Scientist: The target is an SDR family NAD(P)-dependent oxidoreductase from Actinomycetes, possibly just one domain: MSRTYLITGAASGIGKATATRLKAQGHTVIGADLGDADIVTDLATPEGRAHLVQRAGELSGGRLDAVIAGAGLAGFEPRA

The starting binder is an antibody Fv: VH: EVQLQQPGPVLVKPGASVRMSCKASGYTFTKGYMNWVKQSHGKSLEWIGIIVPRSDLTKYNQKFKGKATLTVDTSSSTAYMELNSLTSEDSAVYYCTRLGYSEYYSYGLHYWGQGTSVTVSS VL: DVVLTQTPLSLPVNIGDQASISCKSTKSLVFGDGYNSLDWYLQKPGQSPQLLIYLASKRASGVPDRFSGSGSGTDFTLKISRVEAEDLGVYYCFQSLGTSTFGSGTKLEIK

Co-folded model of the target and the binder:
Amino acid sequence: MSRTYLITGAASGIGKATATRLKAQGHTVIGADLGDADIVTDLATPEGRAHLVQRAGELSGGRLDAVIAGAGLAGFEPRA
Amino acid sequence: EVQLQQPGPVLVKPGASVRMSCKASGYTFTKGYMNWVKQSHGKSLEWIGIIVPRSDLTKYNQKFKGKATLTVDTSSSTAYMELNSLTSEDSAVYYCTRLGYSEYYSYGLHYWGQGTSVTVSS
Amino acid sequence: DVVLTQTPLSLPVNIGDQASISCKSTKSLVFGDGYNSLDWYLQKPGQSPQLLIYLASKRASGVPDRFSGSGSGTDFTLKISRVEAEDLGVYYCFQSLGTSTFGSGTKLEIK
């Protein structure tokens, strides 16, 4: 039925498009970004990564089917 | 300045449903997560679930799946919880509470409504 | 589910005493790079709960520095260095790693 995805870089570009496509296919999508997202966090910092882990864990019930790095899916150089 | 306004006490019959509101002000409603908590008389607090207003994502404590339904109306900055098939075990005070102090790196349930007392008369 | 066990369940004190409350978890509450998902709340009579401590040791805004939290993993402690009358009520620990749960409560009372 439905799978649960965590998508980083979800506020723009390929990450946003991927999130929209997966939602249209009936999947649950948890988006994370500094911008407009379900989890607003700065993944460049340890505090931001801890925030992501706790919120994504809570929202998914500790169970994710996939994690997608939206910026890295642009097909060039992934953002770290 | 953040406020969560809940209605006063309600009396309901067994078997009925009740929907209670939590009207938020003082922050951007779509950026705060809303939690709901039950407190039966003389007992500890129980976490019911969380809703993300931006996307309607919900997560429920398994004990409350099928009992509670969380929704939001972003146009009125209001969160709702509906309890169905009420019994005397549902008599309690129900709180809405917002996760975090600000819109960034939010931990802890910093803001609480005053609670709605639900009494199910048998 | 994660169970939080608080001790003592009732803690009588005199004003000015130090108070110490324990919360023990059936599972480790560590996440990320060593953070601990444990909060402390105070519920004064007739009031909603209020946050005191989050991430095991961080005081919420406006909380006096006589409140301190410590611990890691499964064992956590809330301390009040000098109890004041406004500190009376029931204290709850709370975890939000996975399905969130509250502890059973510790009533802080005068005597």

Where does it sit?

Colleague: Along the target helix from P46 to S60, the neighboring strands and the loop around D38. Binder residues carry HC or LC, for heavy or light chain, numbered sequentially along each; unprefixed residues are the target's. All structures and binding effects here come from prediction, not laboratory measurement. Each variant is compared with the parent, the best design so far.

Scientist: HC V52 rests against L59. How does binding shift, if at all, with HC V52->N?

Colleague: It is predicted to shift sharply downward, with no reliable pose. A polar amide probably makes a poor partner for leucine.

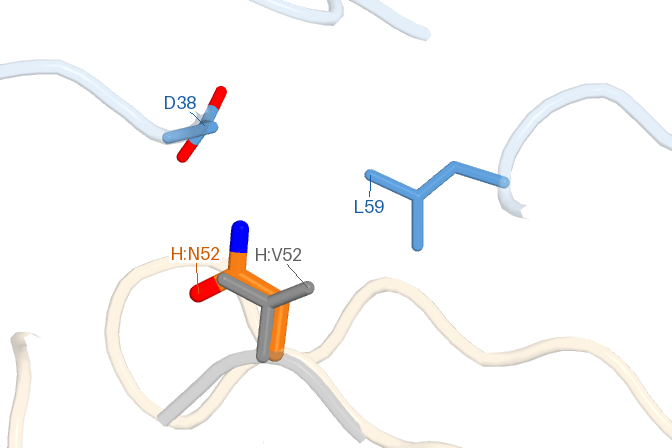
HC V52->N overlaid on the parent's pose near D38 and L59, with the old side chain gray, the new orange and target residues blue. Throughout, dashed lines are the polar contacts of just the one model drawn; the discussion ignores those that don't recur across predictions.

Scientist: HC R54 forms salt bridges with D36 and D38, while HC Y107 contacts H51 and Q54. Good or bad for binding: HC R54->Q with HC Y107->G?

Colleague: Bad, by prediction, and the pose is uncertain. Losing the charge, the ring or both could be responsible.

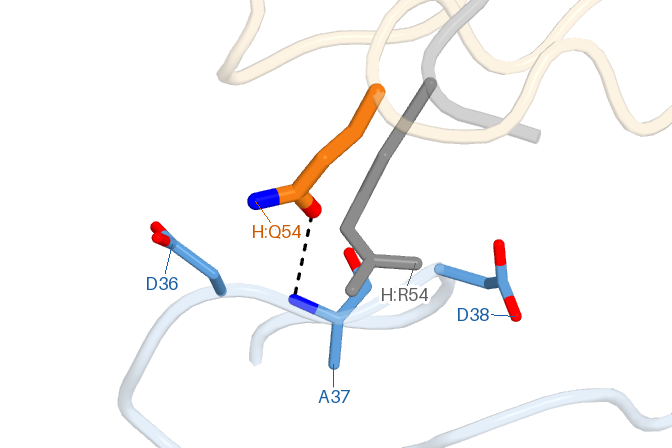
HC R54->Q beside D36, A37 and D38.

Scientist: HC Y105 lies against T41, G48 and H51. What would you anticipate from HC Y105->F?

Colleague: A predicted decline, without a dependable pose. Only the hydroxyl is removed, suggesting that this spot favors a polar tip on the ring.

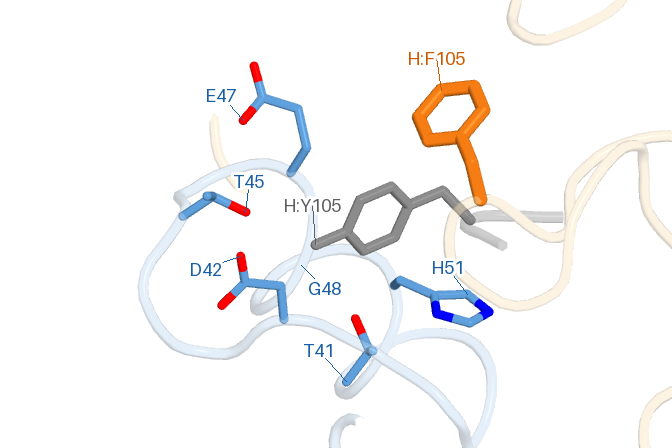
HC Y105->F among T41, D42, G48 and H51.

Scientist: HC L99 leans on R55, and LC T99 has no steady target contact. Is HC L99->D with LC T99->G a gain-of-binding variant?

Colleague: Yes, it gains predicted binding and becomes the parent. The aspartate forms a salt bridge with R55, despite nearby E58, and the glycine grazes G57, G61 and G62. HC I50 and HC L57 also gain contact with L59. Charge pairing and a more pliable loop are both plausible causes, but neither substitution is tested alone.

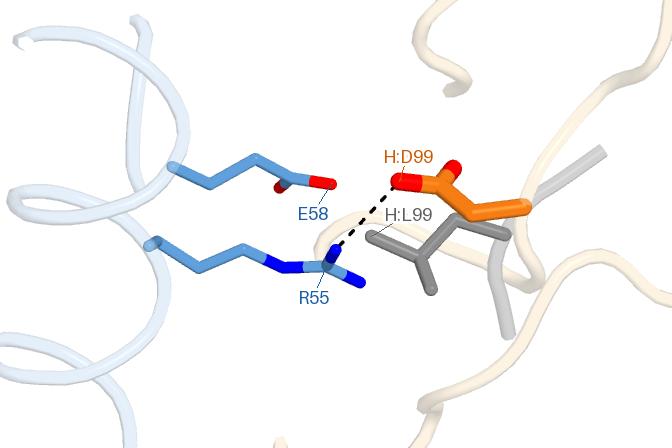
HC L99->D near R55 and E58.

Scientist: HC Y33 hydrogen-bonds to the D38 backbone and contacts R55 and L59; LC S37 just brushes Q54. Would HC Y33->F with LC S37->K bind less well than the parent?

Colleague: Yes, less well in the model. Phenylalanine keeps the packing but loses the hydrogen bond, while lysine meets Q54 and pairs with E58. HC S106 also loses its backbone hydrogen bond to R55. The lost bonds may outweigh the new salt bridge.

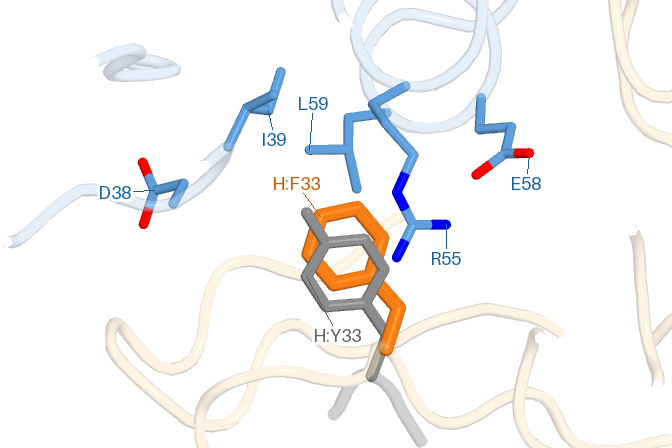
HC Y33->F beside D38, R55 and L59.

Scientist: LC G98 lightly touches G61 and G62. True or false: LC G98->Y makes a weaker binder.

Colleague: False, it is predicted to bind much more strongly, and this variant becomes the parent. Yet tyrosine only skims G57, G61 and G62, and LC S96 loses its contacts with E58. The contacts don't explain the gain; replacing glycine might steady the loop.

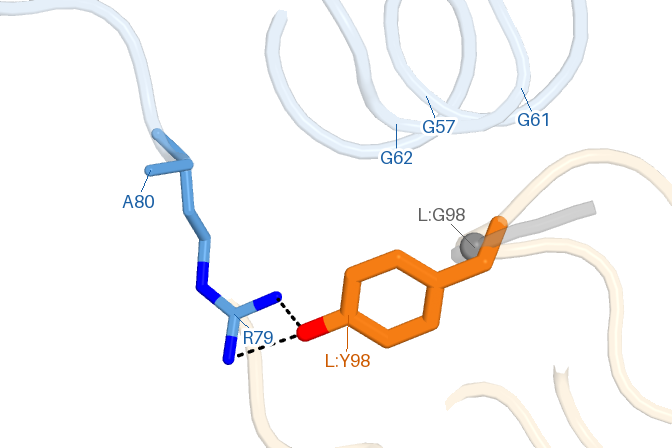
LC G98->Y near G57, G61 and G62.

Scientist: HC Y33 still contacts D38, R55 and L59, and LC V30 has no steady partner. Which way does binding shift with HC Y33->K plus LC V30->L?

Colleague: Steeply downward, the prediction says, with no trustworthy pose. Lysine would replace the ring with a positive charge near R55, a likely problem, though LC L30 may contribute.

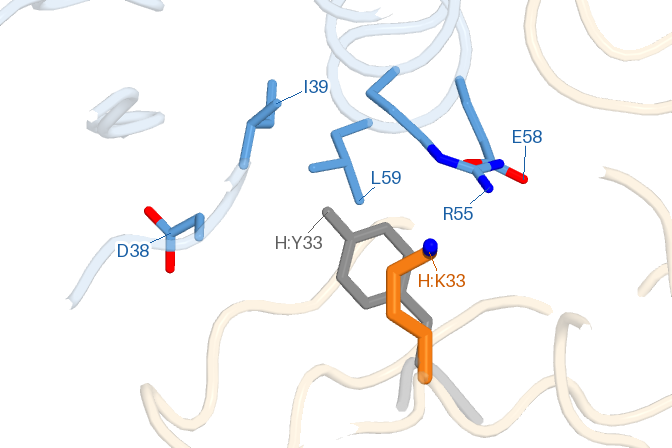
HC Y33->K overlaid on the parent's pose near D38, R55 and L59.

Scientist: HC Y107 sits against H51 and Q54, and LC Y35 against A50. Is HC Y107->W with LC Y35->N good or bad?

Colleague: Bad for modelled binding. Tryptophan keeps the same partners, while asparagine hardly reaches A50. The larger ring may fit less well, or the smaller side chain may leave a gap.

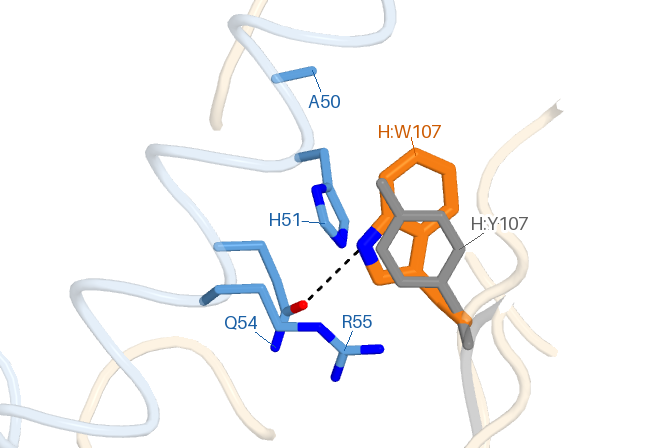
HC Y107->W beside H51 and Q54.

Scientist: HC V52 now touches D38 and L59, and HC L57 touches I30 and L59. What do you expect from HC V52->D with HC L57->T?

Colleague: A large predicted decline, and no convincing pose. Aspartate would face acidic D38, and threonine offers less hydrophobic surface. Together with the earlier asparagine, this suggests keeping HC position 52 nonpolar.

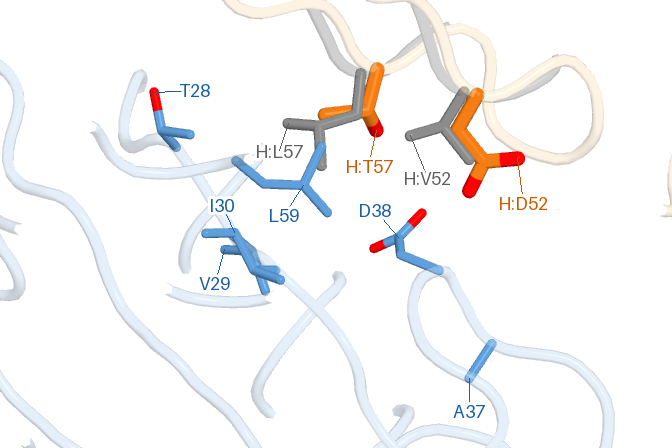
HC V52->D and HC L57->T overlaid on the parent's pose near I30, D38 and L59.

Scientist: LC L97 rests on Q54. Should LC L97->I count as a gain of binding?

Colleague: No, it loses binding in the prediction. Isoleucine makes only glancing contacts with V53, Q54, G57, E58 and G62. Branching nearer the backbone probably spoils the fit against Q54.

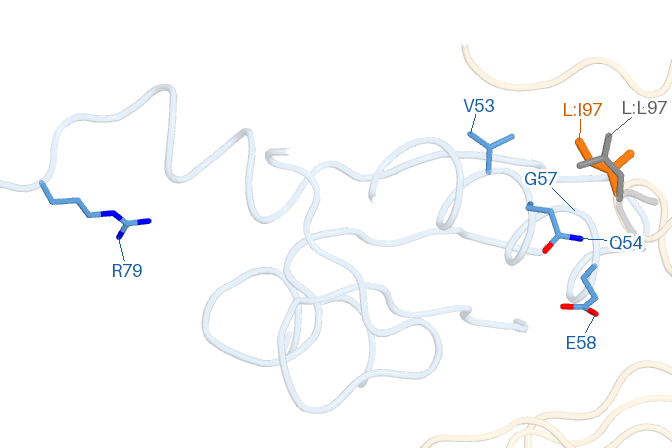
LC L97->I near V53, Q54, G57 and E58.

Scientist: LC D33 grazes P46, and LC Y35 covers A50. Would LC D33->N with LC Y35->L bind less well than the parent?

Colleague: No, it is expected to bind about as well, so the parent stays. Neither new residue keeps a steady contact, while HC Y104 picks up T41. This edge seems tolerant, so the weakened A50 contact may not explain the earlier decline with LC N35.

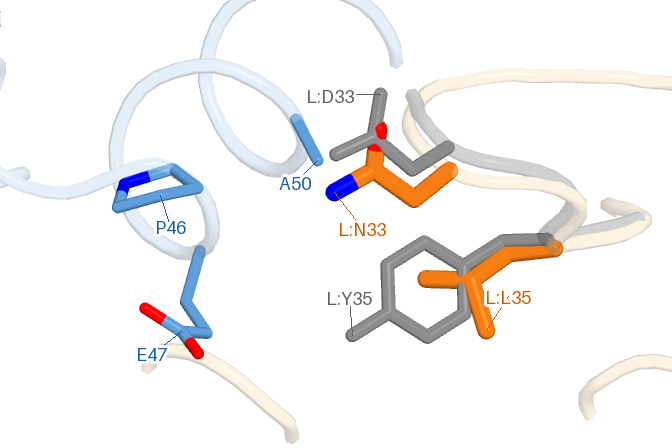
LC D33->N and LC Y35->L near P46, E47 and A50.

Scientist: HC D99 pairs with R55. HC Y105 contacts T41, E47, G48 and H51 and hydrogen-bonds to the D42 backbone. True or false: HC D99->E with HC Y105->M weakens binding.

Colleague: True, as computed. Glutamate keeps the salt bridge, but methionine only brushes E47 and H51, and backbone hydrogen bonds from HC S106 and LC S96 disappear. Given the phenylalanine result, losing tyrosine is the likelier cause, though the longer acid could matter.

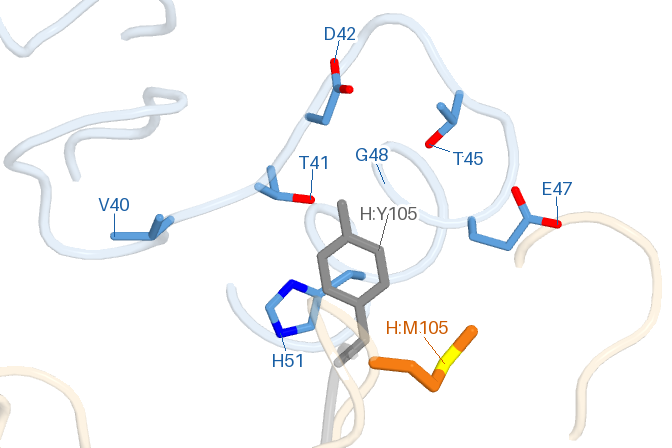
HC Y105->M among T41, D42, E47 and H51.

Scientist: The HC S106 backbone hydrogen-bonds to R55, and LC F31 lies over A50 and Q54. How does binding move with HC S106->Y plus LC F31->L?

Colleague: Downward, by prediction. Tyrosine contacts Q54 and R55 without that hydrogen bond, while leucine reaches A50, V53 and Q54. LC D33 gains a salt bridge with R49, but HC Y105 loses T41 and D42. Added bulk may displace the heavy-chain loop, although the two substitutions aren't separated.

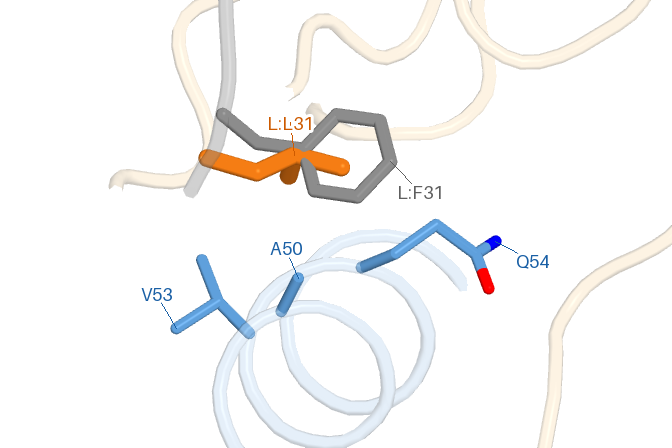
LC F31->L beside A50, V53 and Q54.

Scientist: Take HC Y33, against D38, R55 and L59, and LC S37, just reaching Q54. Good or bad: HC Y33->L with LC S37->K?

Colleague: Very bad in the model. Leucine keeps R55 and L59 but loses the D38 hydrogen bond, lysine lands on V53, and the pose shifts. The phenylalanine version suffers less, hinting that the ring matters, though its parent differs.

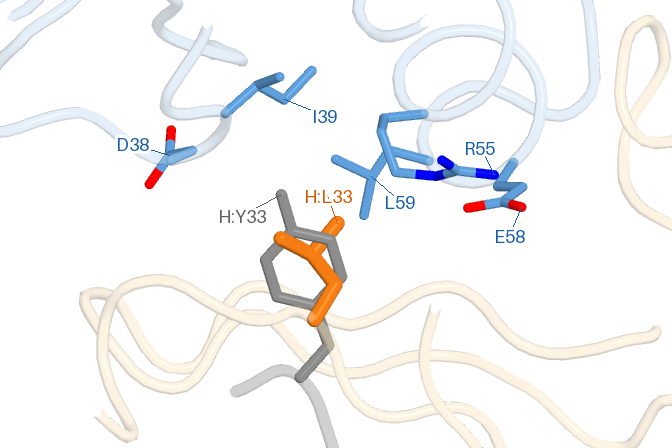
HC Y33->L near D38, R55 and L59.

Scientist: LC S37 skims Q54, and LC Y98 skims G57, G61 and G62. What outcome would you anticipate for LC S37->V with LC Y98->K?

Colleague: A steep predicted decline, with the pose unresolved. Since introducing LC Y98 alone helps so much, its removal is a reasonable suspect, but valine may share the blame.

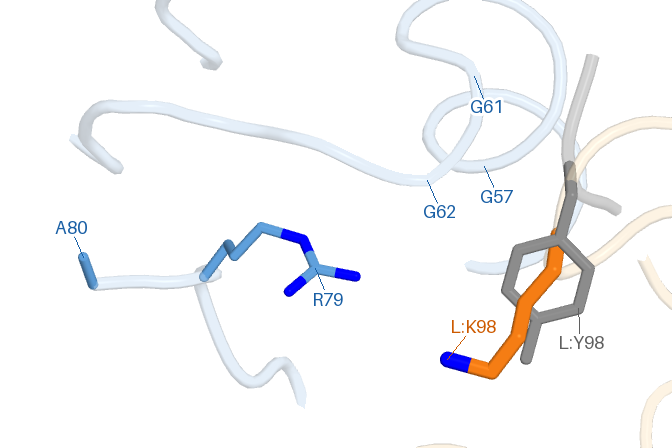
LC Y98->K near G57, G61 and G62.

Scientist: HC D99 has its salt bridge with R55, and LC L97 its contact with Q54. Does HC D99->W with LC L97->S gain binding?

Colleague: No, it loses a great deal of predicted binding, and no credible pose emerges. Tryptophan removes the charge and may crowd R55, while serine probably covers Q54 poorly.

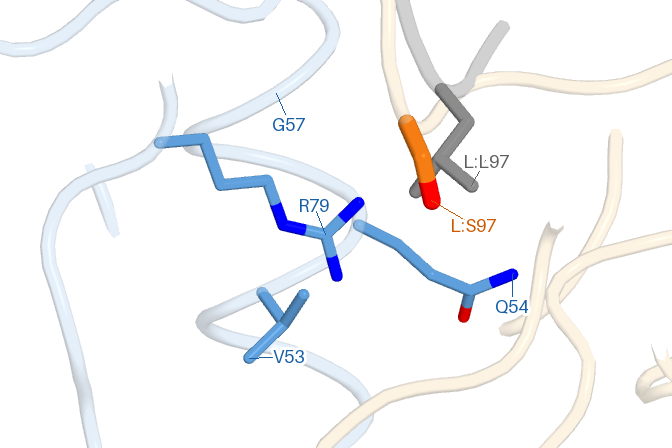
LC L97->S near V53, Q54 and G57.

Scientist: Which design comes out best?

Colleague: The one carrying HC L99->D, LC T99->G and LC G98->Y. It is predicted to bind far better than the start, with a confidently modelled interface: VH: EVQLQQPGPVLVKPGASVRMSCKASGYTFTKGYMNWVKQSHGKSLEWIGIIVPRSDLTKYNQKFKGKATLTVDTSSSTAYMELNSLTSEDSAVYYCTRDGYSEYYSYGLHYWGQGTSVTVSS VL: DVVLTQTPLSLPVNIGDQASISCKSTKSLVFGDGYNSLDWYLQKPGQSPQLLIYLASKRASGVPDRFSGSGSGTDFTLKISRVEAEDLGVYYCFQSLYGSTFGSGTKLEIK

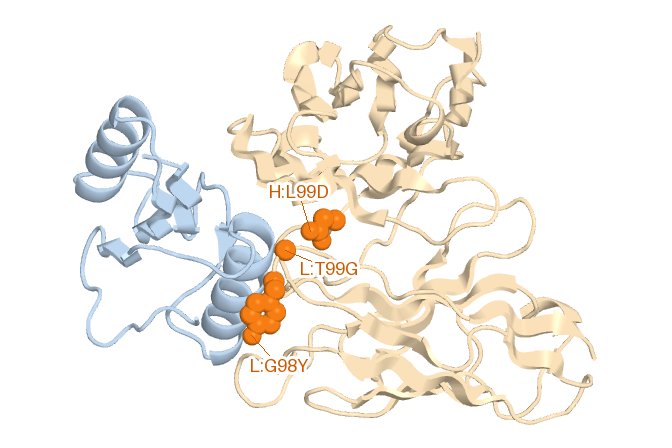
The final complex, with the target pale blue, the binder pale orange and side chains that differ from the start as orange spheres.

Scientist: So what does this target want from a binder?

Colleague: The predictions favor an acid at HC 99 facing R55, and nonpolar side chains at HC 50, 52 and 57 around L59. They favor tyrosines at HC 33 and 105, which combine packing with hydrogen bonds to the D38 and D42 backbones. HC R54 and HC S55 meet the acidic loop, while HC S106, HC Y107, LC F31, LC S96 and LC L97 hold the helix around Q54 and R55. Near the helix's end, the preferred combination is LC Y98 and LC G99, whereas LC 33 and 35 look more forgiving.

They argue against polar residues at HC 52, stripping those tyrosine hydroxyls, reshaping LC L97, or trading existing hydrogen bonds for new contacts. Many of these preferences rest on paired substitutions, so individual roles remain inferences.